Replacement log: antibody Fv against a DUF3077 domain-containing protein from Pseudomonas

The target is a DUF3077 domain-containing protein from Pseudomonas.

Target sequence: MTDQPELKTIGLTPAIYCADQPLFHVTRGVPLGDALAMASDFLFLAKKLNEDAAYATDTDRHSWAAHYLTAMSKAVVDDAVKVLTRDRKVAPMSKQAAEVEE

Starting antibody Fv, each chain numbered sequentially from its first residue: VH: DVQLQESGPGLVKPSQSLSLTCSVTGYSITSGGNWSWIRQFPGNKLEWMGYINKEGGIEFNPSLKSRFSITRDTSKNQFFLKLNSVTTEDTATYYCTRIDETDHGADFWGQGTSVTVSS VL: DIQLTQTTSSLSASLGDRVTISCRASQDLDNFVNWYQQKPDGTVKLLIYYATNLESGVPSRFTASGSGRDYSLAISNLEQEDIATYFCQQGYQLPFTFGGGTKLEIK

Predicted complex (target, then binder):
């Protein structure tokens, strides 16, 4: 009775905005392990760019590149969190806390 | 408790613009959710019009052909609908809702406001 | 756009009965289906999210099932308060779309 299909991204998670509209969304159906591995690679590259910027002048290109890599990685992580929480009968604690913060 | 309440005029003349306000209490519109407008036509058909997310990003139904815009005032915890160049086909009950970011269900609804477009 | 078809537009049933409301999609929805109850006064509430999960505060006599393109909502032990119109909605892709509704009346 238990078929345990591979966890995959669910999509519609915005990544990078052009003005007030998302330019990119996380693609639906990517195996979660692969998506998270790519997010880790993005964060590694962002870390390296920040390290390089610490030793250089004229580093605004490093900052923008690190910003976009971080944004893409965050979107993948946000999508993965949605995958892990979508079947709960009770709202996740973080979602519940956000709903009562007023 | 999260509560949503629509307000605005119930009667609009053709070719004018429809403007509605959704006032949200019990939850900050910048903390989460996709803050959405859904309308219901005579005959019960429901149409999702669009939403503004917690970061101010906008998604909308292409069927509205850029007549629709959605904005917000985070200091008042409100979001707004504007629909330009209305016709009698825009006569509907307009609901503001919160759409969940994960399952994309509308988990909180306003009471709805009836809008008639008539000469 | 994804079409959702609720073939039965109106149902009549007796108190205590079990009814089933169907929703068929024009494509696979991967369980991104939500169900709503609209009372005669126009108020709407979410009953079921992500195909099978019961929203908080909704009685357990509401259940839902389905996968792929075919989804259903079941109401057991019907009560007077269940007089309403029931809608399915897909949350799979934009624009989000709704079924045409199934009106439930109690004899």
């Amino acid at each position: 009775m238990t078929d345990q299909p591979e966890l995959k991204t669910i999509g519609l998670t915005p990544a990078i905005y052009c003005a007030d509209q998302p330019l990119f969304h996380v693609t639906r159906g990517v195996p979660l392990g692969d998506a998270l591995a790519m997010a880790s690679d993005f964060l590694f590259l962002a870390k390296k760019l920040n390290e390089d910027a610490a030793y250089a002048t004229d580093t605004d290109r490093h900052s923008w590149a690190a910003h976009y890599l971080t944004a893409m990685s965050k979107a993948v992580v946000d999508d993965a969190v949605k995958v892990l929480t979508r079947d709960r009968k009770v709202a996740p604690m973080s979602k519940q806390a956000a709903e009562v913060e007023e | 408790d999260v509560q949503l309440q629509e307000s605005g005029p119930g009667l609009v003349k053709p070719s004018q613009s429809l403007s509605l306000t959704c006032s949200v209490t019990g939850y900050s519109i910048t903390s989460g959710g996709n803050w959405s407008w859904i309308r219901q036509f005579p005959g019960n058909k429901l149409e999702w019009m669009g939403y503004i997310n917690k970061e101010g990003g906008i998604e909308f139904n292409p069927s509205l052909k850029s007549r629709f815009s959605i904005t917000r005032d985070t200091s008042k915890n409100q979001f707004f609908l504007k629909l330009n160049s209305v016709t009698t086909e825009d006569t509907a009950t307009y609901y503001c809702t919160r759409i969940d970011e994960t399952d994309h269900g509308a988990d909180f609804w306003g009471q709805g406001t009836s809008v008639t477009v008539s000469s | 756009d994804i079409q959702l078809t609720q073939t039965t537009s109106s149902l009549s049933a007796s108190l205590g009965d079990r009814v089933t409301i169907s929703c068929r999609a024009s494509q696979d929805l991967d369980n991104f289906v939500n169900w709503y109850q609209q009372k005669p006064d126009g108020t709407v509430k979410l009953l079921i999210y992500y195909a099978t999960n019961l929203e908080s505060g909704v009685p357990s006599r509401f259940t839902a099932s389905g996968s792929g393109r075919d989804y259903s909502l079941a109401i057991s032990n019907l009560e007077q308060e269940d007089i309403a119109t029931y809608f399915c909605q897909q949350g799979y892709q934009l624009p989000f779309t709704f079924g045409g509704g199934t009106k439930l009346e109690i004899k």

Everything said here about structure and binding comes from computed predictions, not from measurements.

Step 1. Two heavy-chain CDR-H2 replacements were made in the starting design, the first incumbent: N53D and E59Q. Heavy-chain N53 hydrogen-bonded to the target's Y17, while heavy-chain E59 packed against the target's P22 and hydrogen-bonded to its H25. Per the model, the pair probably lowered affinity for the target, so the incumbent stayed as it was. Neither D53 nor Q59 settled into a position the model could trust, so the contacts don't explain the drop. One possible reading is that neutral glutamine could not replace the acid's charge near H25.

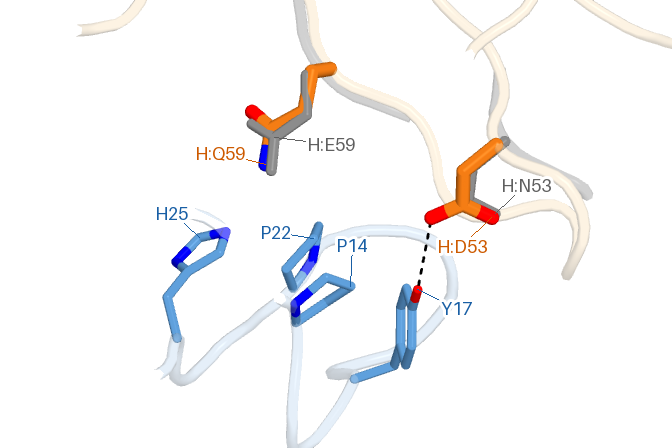
Heavy-chain E59Q and N53D near target P14, Y17, P22 and H25, with the old side chains in gray, the new ones in orange and the target's residues in blue. Dashes in these pictures mark polar contacts in a single prediction; the text counts only contacts that most of the models share.

Step 2. The replacements were heavy-chain S28P, in CDR-H1, and light-chain F32Y, in CDR-L1. Heavy-chain S28 made only a marginal contact with the target's E102; light-chain F32 packed against the target's I10 and R28. With both in place, the complex was predicted to form about as readily as before, and the incumbent was not changed. P28 had no lasting contact. Y32 kept the packing and added a hydrogen bond to the target's R86, but the binder shifted and light-chain Y50 lost its own hydrogen bond to R86. One polar contact seems to have been traded for another.

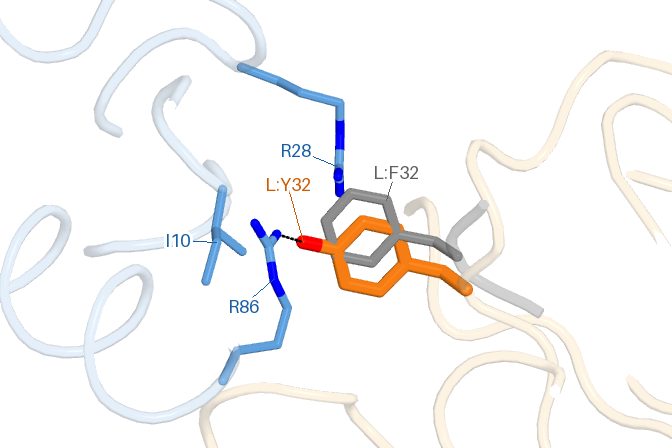
Light-chain F32Y near target I10, R28 and R86.

Step 3. Heavy-chain E59Y, in CDR-H2, was combined with light-chain F96I, in CDR-L3. Heavy-chain E59 packed on the target's P22 and hydrogen-bonded to H25; light-chain F96 packed on the target's L12. The entry for this pair listed its predicted effect on binding as strongly unfavorable, and the incumbent stood. The model gave no dependable placement for Y59 or I96. A plausible reason is that the pair gave up both an acid near H25 and an aromatic ring against L12, though the two losses can't be told apart.

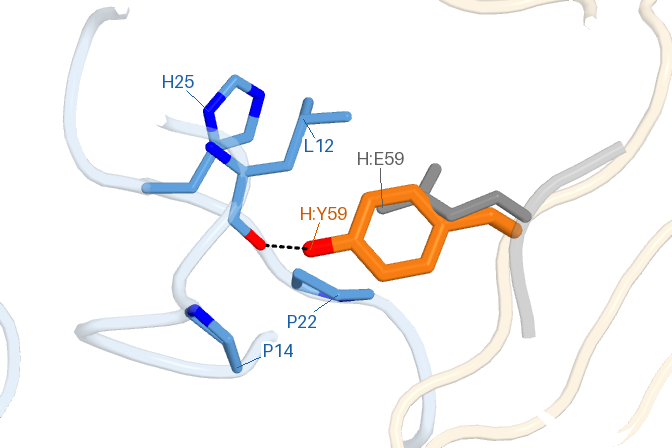
Heavy-chain E59Y near target L12, P14, P22 and H25.

Step 4. Two CDR-H3 replacements came together on the heavy chain: T102S and H104R. T102 packed on the target's K82 and R86, and H104 packed on its L12. Judged against the incumbent, the predicted effect on binding was an improvement, and both replacements were carried forward. S102 still packed on K82 and R86 and now hydrogen-bonded to the backbone of K82. R104 packed on I10 and L12 and hydrogen-bonded to the backbone of I10 and G11, despite lying near the like-charged R28. Elsewhere, heavy-chain E55 gained a salt bridge with the target's K74, and heavy-chain E101 packed on K82. The long, polar arginine probably helped by reaching more of the I10 to L12 loop, but the pair was not tested apart.

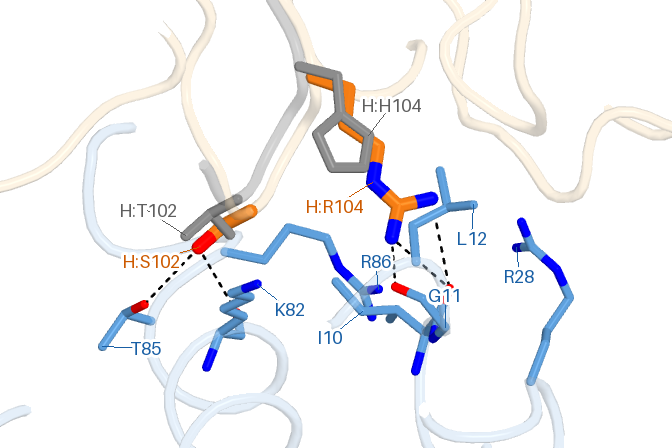
Heavy-chain T102S and H104R near target I10, G11, L12, R28, K82, T85 and R86.

Step 5. Heavy-chain E55Y, in CDR-H2, was paired with light-chain Y92D, in CDR-L3. Heavy-chain E55 hydrogen-bonded to the target's Y17 and formed a salt bridge with K74, with the like-charged D78 close by. Light-chain Y92 packed on the target's R28 and made a backbone hydrogen bond to it. Per the model, the two replacements probably lowered affinity, and neither was kept. Y55 managed only a hydrogen bond to K74. D92 formed a salt bridge with R28, as did light-chain D30, yet these gains did not make up the difference. The likely cost was the charge pairing with K74, which a neutral tyrosine can't supply.

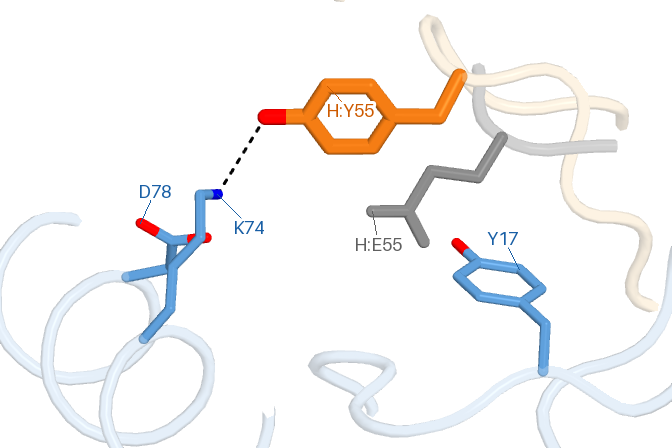
Heavy-chain E55Y near target Y17, K74 and D78.

Step 6. The heavy chain took F60V, in CDR-H2, and D103E, in CDR-H3. F60 packed on the target's Q21, and D103 formed a salt bridge with its K89. With this pair the complex was expected to form less readily, so the incumbent remained. V60 had no steady contact, and E103 only grazed the target's R86. Heavy-chain S102 stopped packing on K82, and light-chain Y49 lost its contacts with K89. Glutamate carries the same charge as aspartate, so the longer side chain was probably a poorer fit opposite K89.

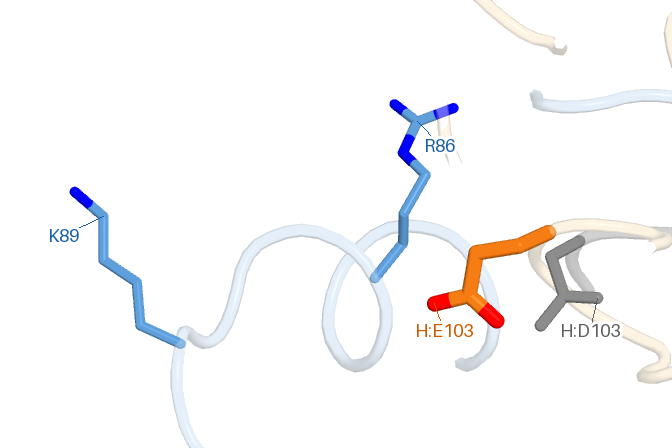
Heavy-chain D103E near target R86 and K89.

Step 7. Two more CDR-H2 replacements were tried on the heavy chain: N53T and G57S. N53 hydrogen-bonded to the target's Y17, and G57 lay at the edge of contact with Y17 and D20. The entry for the pair listed its predicted effect on binding as unfavorable, and the incumbent held. T53 found no steady partner, while S57 packed on Y17. Nearby, heavy-chain E55 lost both its hydrogen bond to Y17 and its salt bridge with K74, and heavy-chain I58 no longer packed on D20. The lost charge pairing at K74 is the likeliest reason, whichever replacement caused it.

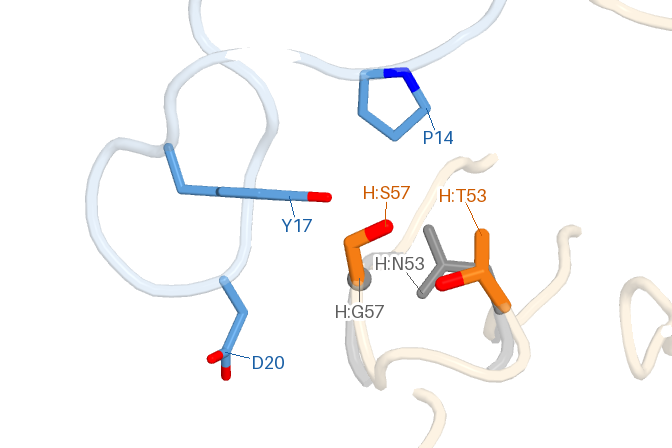
Heavy-chain G57S and N53T near target P14, Y17 and D20.

Step 8. Heavy-chain F60M, in CDR-H2, was joined by R104K, in CDR-H3. F60 packed on the target's Q21. R104 packed on I10 and L12 and hydrogen-bonded to the backbone of I10 and G11. Judged against the incumbent, the predicted effect was a reduction, and neither change was carried forward. M60 had no steady contact, and K104 lost the whole I10 to L12 contact, ending near the like-charged K89 of the target. Light-chain F32 gained packing on R28, while light-chain Y50 lost its hydrogen bond to R86. Lysine keeps arginine's charge but has fewer ways to hydrogen-bond, which may be why it could not stand in here.

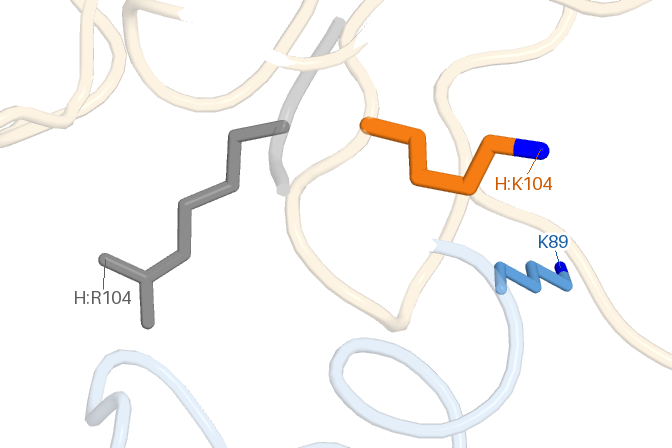
Heavy-chain R104K near target K89, with the old binder laid onto the new pose.

Step 9. Neighboring heavy-chain CDR-H3 residues were replaced: S102D and D103K. S102 packed on the target's K82 and R86 and hydrogen-bonded to the backbone of K82; D103 formed a salt bridge with K89. Per the model, the pair probably lowered affinity by a large margin, and the incumbent was untouched. No reliable position emerged for D102 or K103. The reversed charge at 103 is a likely culprit, since lysine would repel K89 where aspartate attracted it, but the share due to S102D is unknown.

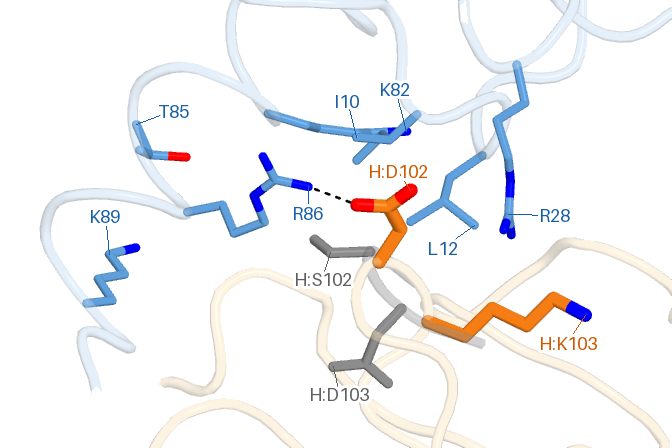
Heavy-chain S102D and D103K near target I10, L12, R28, K82, T85, R86 and K89.

Step 10. Four replacements came together: heavy-chain E55Y and I58K, in CDR-H2, with light-chain F32S, in CDR-L1, and F96L, in CDR-L3. Heavy-chain E55 hydrogen-bonded to the target's Y17 and paired with K74, near D78. Heavy-chain I58 packed on D20 and shared a backbone-to-backbone hydrogen bond with it. Light-chain F32 packed on I10, and F96 on L12. With all four, the complex was predicted to form less readily, and the incumbent stayed. K58 kept the D20 contacts and added a salt bridge, S32 hydrogen-bonded to R28, and light-chain D30 paired with R28 as the binder shifted. However, Y55 kept only a hydrogen bond to K74, and L96 had no steady contact. The new polar contacts probably did not repay the lost K74 salt bridge and aromatic packing.

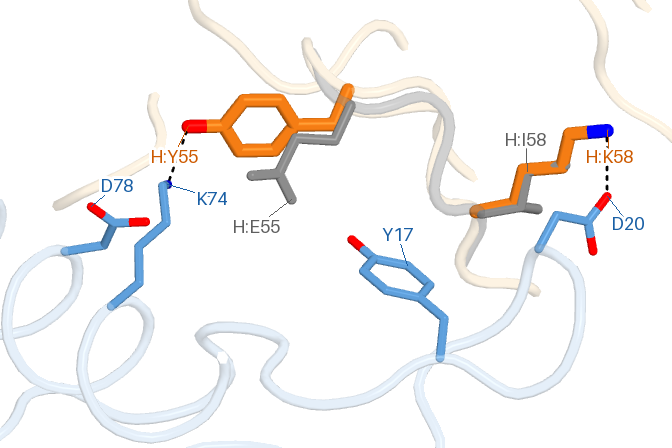
Heavy-chain I58K and E55Y near target Y17, D20, K74 and D78.

Step 11. Both replacements were on the light chain: Y49F, in the framework, and E55Q, in CDR-L2. Light-chain Y49 packed on the target's K89 and hydrogen-bonded to the backbone of K89 and V90, whereas light-chain E55 had no steady contact. The entry for the pair listed its predicted effect as favorable, and both became part of the incumbent. F49 still packed on K89 without the hydrogen bonds, and Q55 remained free of the target. Heavy-chain E101 gained a salt bridge with K82, while light-chain Y50 lost its hydrogen bond to R86. The contacts, with losses as well as gains, don't clearly explain the improvement.

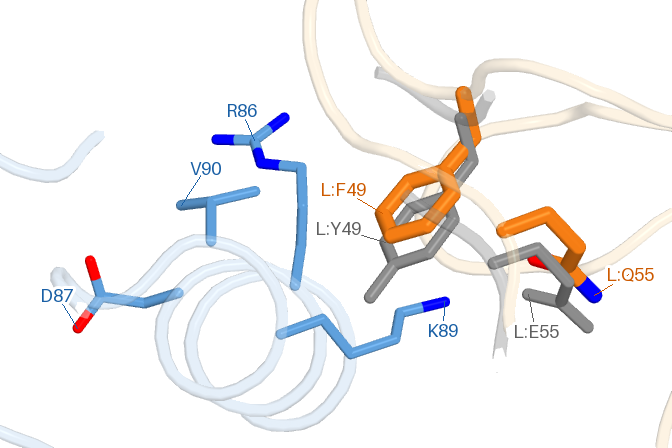
Light-chain Y49F and E55Q near target R86, D87, K89 and V90.

Step 12. Heavy-chain D103Q, in CDR-H3, was paired with light-chain Y50W, in CDR-L2. Heavy-chain D103 formed a salt bridge with the target's K89, and light-chain Y50 packed on R86. Judged against the incumbent, the predicted effect was a large reduction, so nothing changed. The model could not place Q103 or W50 with any assurance. Glutamine has no charge to offer K89, which probably contributed; the bulkier tryptophan may have added to the problem, but the pair can't be separated.

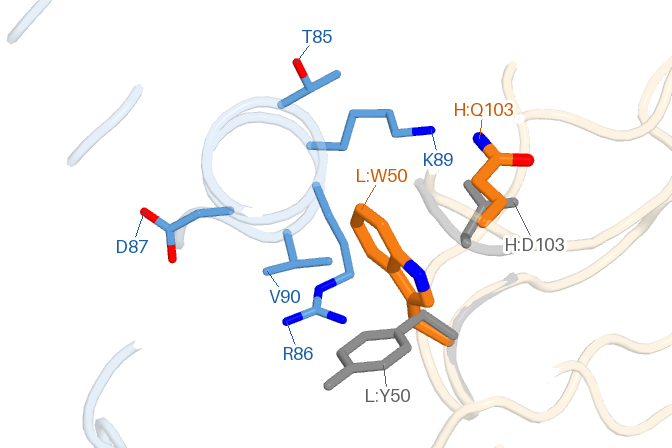
Light-chain Y50W and heavy-chain D103Q near target T85, R86, D87, K89 and V90, with the variant laid onto the earlier design's pose.

Step 13. Heavy-chain D100N, in CDR-H3, was combined with three light-chain replacements: F49V in the framework, Y50E in CDR-L2 and Y92F in CDR-L3. Heavy-chain D100 formed a salt bridge with the target's K89. Light-chain F49 packed on K89, Y50 on R86, and Y92 on R28, with a backbone hydrogen bond there. Per the model, the set probably lowered affinity, and the incumbent was retained. N100 barely reached K89, V49 had no steady contact, and F92 kept its packing but not the hydrogen bond. E50 gained a salt bridge with R86, and light-chain F32 packed there too. Heavy-chain E101 lost its salt bridge with K82, heavy-chain S102 its packing on R86, and light-chain N53 its packing on V90. Weaker charge pairing at K89 and K82 probably outweighed the gain at R86.

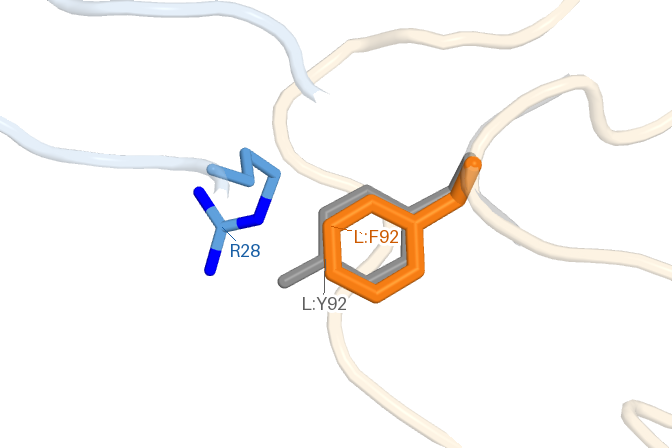
Light-chain Y92F near target R28.

Step 14. The heavy chain took I58T, in CDR-H2, and S102T, in CDR-H3. I58 packed on the target's D20 and shared a backbone-to-backbone hydrogen bond with it. S102 packed on K82 and R86 and hydrogen-bonded to the backbone of K82. With the pair, the complex was expected to form far less readily, and the incumbent stood. T58 kept the backbone bond and added a side-chain hydrogen bond to D20's backbone, but T102 packed only on K82. Threonine's extra bulk may suit position 102 less well than serine, although the contacts don't account for so large a drop.

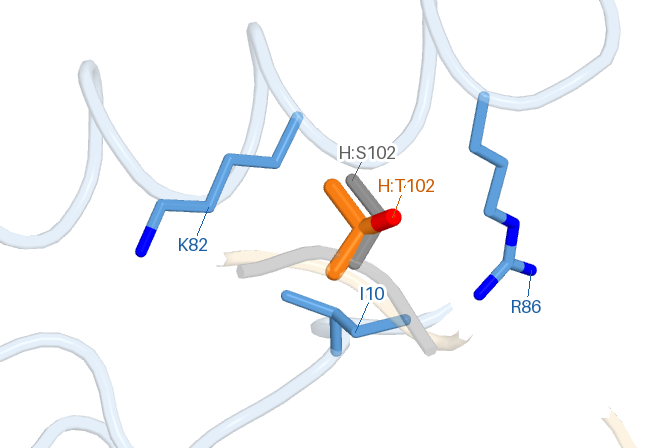
Heavy-chain S102T near target I10, K82 and R86, with the old binder laid onto the new pose.

Step 15. Heavy-chain E59L, in CDR-H2, came with R104K, in CDR-H3. E59 packed on the target's P22 and hydrogen-bonded to H25; R104 packed on I10 and L12 and hydrogen-bonded to the backbone of I10 and G11. The entry for the pair listed its predicted effect as strongly unfavorable, and neither was adopted. L59 and K104 both lacked a trustworthy position. Leucine can't hydrogen-bond to H25 through its side chain, a probable part of the loss, but the two effects remain entangled.

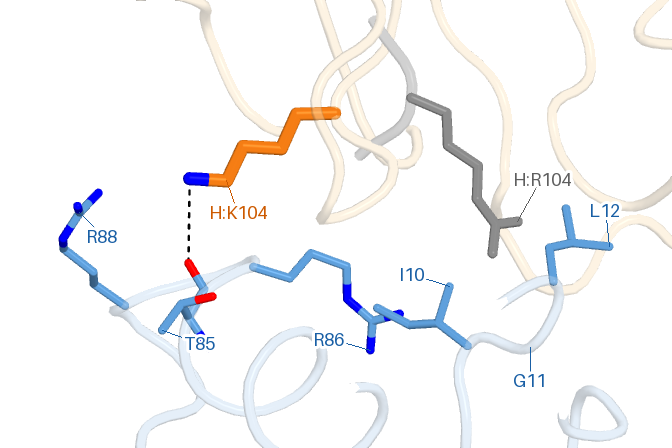
Heavy-chain R104K near target I10, G11, L12, T85, R86 and R88.

Step 16. Two adjacent heavy-chain CDR-H3 residues became large aromatics: E101W and S102Y. E101 packed on the target's K82 and formed a salt bridge with it; S102 packed on K82 and R86 and hydrogen-bonded to the backbone of K82. Judged against the incumbent, the predicted effect was a large reduction, and the pair was dropped. W101 still packed on K82, and Y102 packed on I10 and R86, but the binder shifted. Light-chain D30 and F32 gained contacts with R28, while heavy-chain E55 lost Y17 and K74. The added bulk probably displaced the loop, at the expense of charge pairing with K82 and K74.

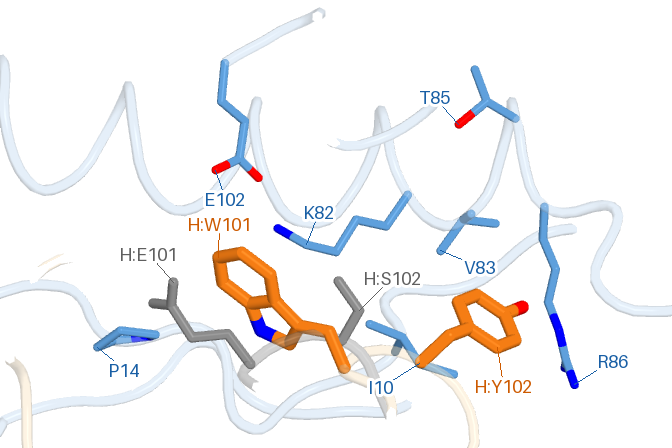
Heavy-chain S102Y and E101W near target I10, P14, K82, V83, T85, R86 and E102.

Step 17. Four replacements were made: heavy-chain I58P and F60N, in CDR-H2, with light-chain F32W, in CDR-L1, and Q93E, in CDR-L3. Heavy-chain I58 packed on the target's D20 and shared a backbone-to-backbone hydrogen bond with it, and F60 just touched Q21. Light-chain F32 packed on I10, while Q93 had no steady contact. Per the model, the set probably raised affinity, and all four joined the incumbent. P58 packed on Y17 and D20 and made a backbone hydrogen bond to Y17. W32 packed on both I10 and R86, E93 lightly touched L12 and R28, and N60 had no steady contact. Heavy-chain N53 and E55 lost their hydrogen bonds to Y17. The larger aromatic surface of W32 may have helped, but no single replacement can be credited.

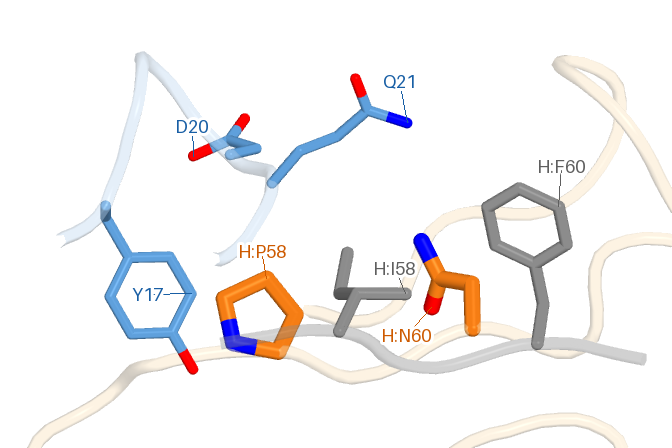
Heavy-chain I58P and F60N near target Y17, D20 and Q21.

The incumbent after step 17 was the best design overall, with predicted binding far better than the start's. It carries heavy-chain I58P, F60N, T102S and H104R, and light-chain F32W, Y49F, E55Q and Q93E.

Final design: VH: DVQLQESGPGLVKPSQSLSLTCSVTGYSITSGGNWSWIRQFPGNKLEWMGYINKEGGPENNPSLKSRFSITRDTSKNQFFLKLNSVTTEDTATYYCTRIDESDRGADFWGQGTSVTVSS VL: DIQLTQTTSSLSASLGDRVTISCRASQDLDNWVNWYQQKPDGTVKLLIFYATNLQSGVPSRFTASGSGRDYSLAISNLEQEDIATYFCQQGYELPFTFGGGTKLEIK

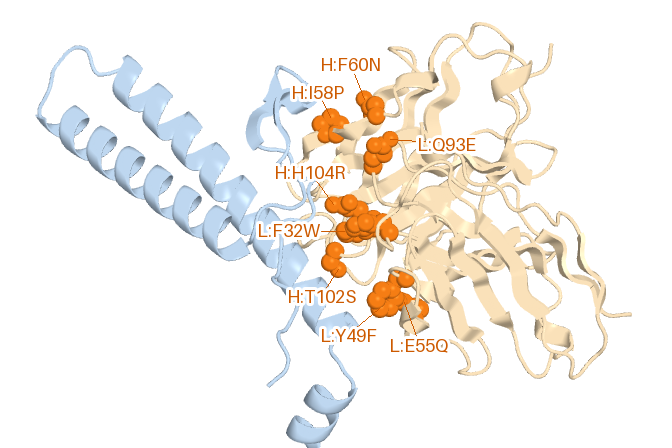
The whole final complex, with the target in pale blue, the binder in pale orange and the side chains that differ from the start as orange spheres.

What this target wants from a binder

The predictions favor acids on the heavy chain facing the target's lysines. In the final model, D100 and D103 pair with K89, and E55 pairs with K74. Position 103 appears exacting: glutamate, lysine and glutamine all fared worse, though always in company. Tyrosine at 55 and asparagine at 100 also belonged to weaker sets. E59, which hydrogen-bonds to H25, is best left alone, since glutamine, tyrosine and leucine all came with losses.

In CDR-H3, a small serine at 102 and an arginine at 104 look best. Aspartate, threonine and tyrosine at 102 each accompanied large predicted losses, and lysine did not substitute for arginine in either trial at 104.

The light chain should offer aromatic side chains: W32 against I10 and R86, F49 against K89, Y50 against R86, Y92 against R28 and F96 against L12. Smaller aliphatic residues at 49 and 96 went with weaker predictions, as did serine at 32. A new salt bridge to R28 or R86 did not rescue the sets that gave up an aromatic at 92 or 50.

Around heavy-chain 53, 58 and 60 the evidence is looser. Proline at 58 and asparagine at 60 came in with an improved set, and the final design does without N53's hydrogen bond to Y17. The things to avoid are positive charge facing K89, bulk at heavy-chain 102, and trading an established acid or aromatic contact for a single new polar one. Because most replacements were tested in groups, these remain leanings of the model, not settled rules.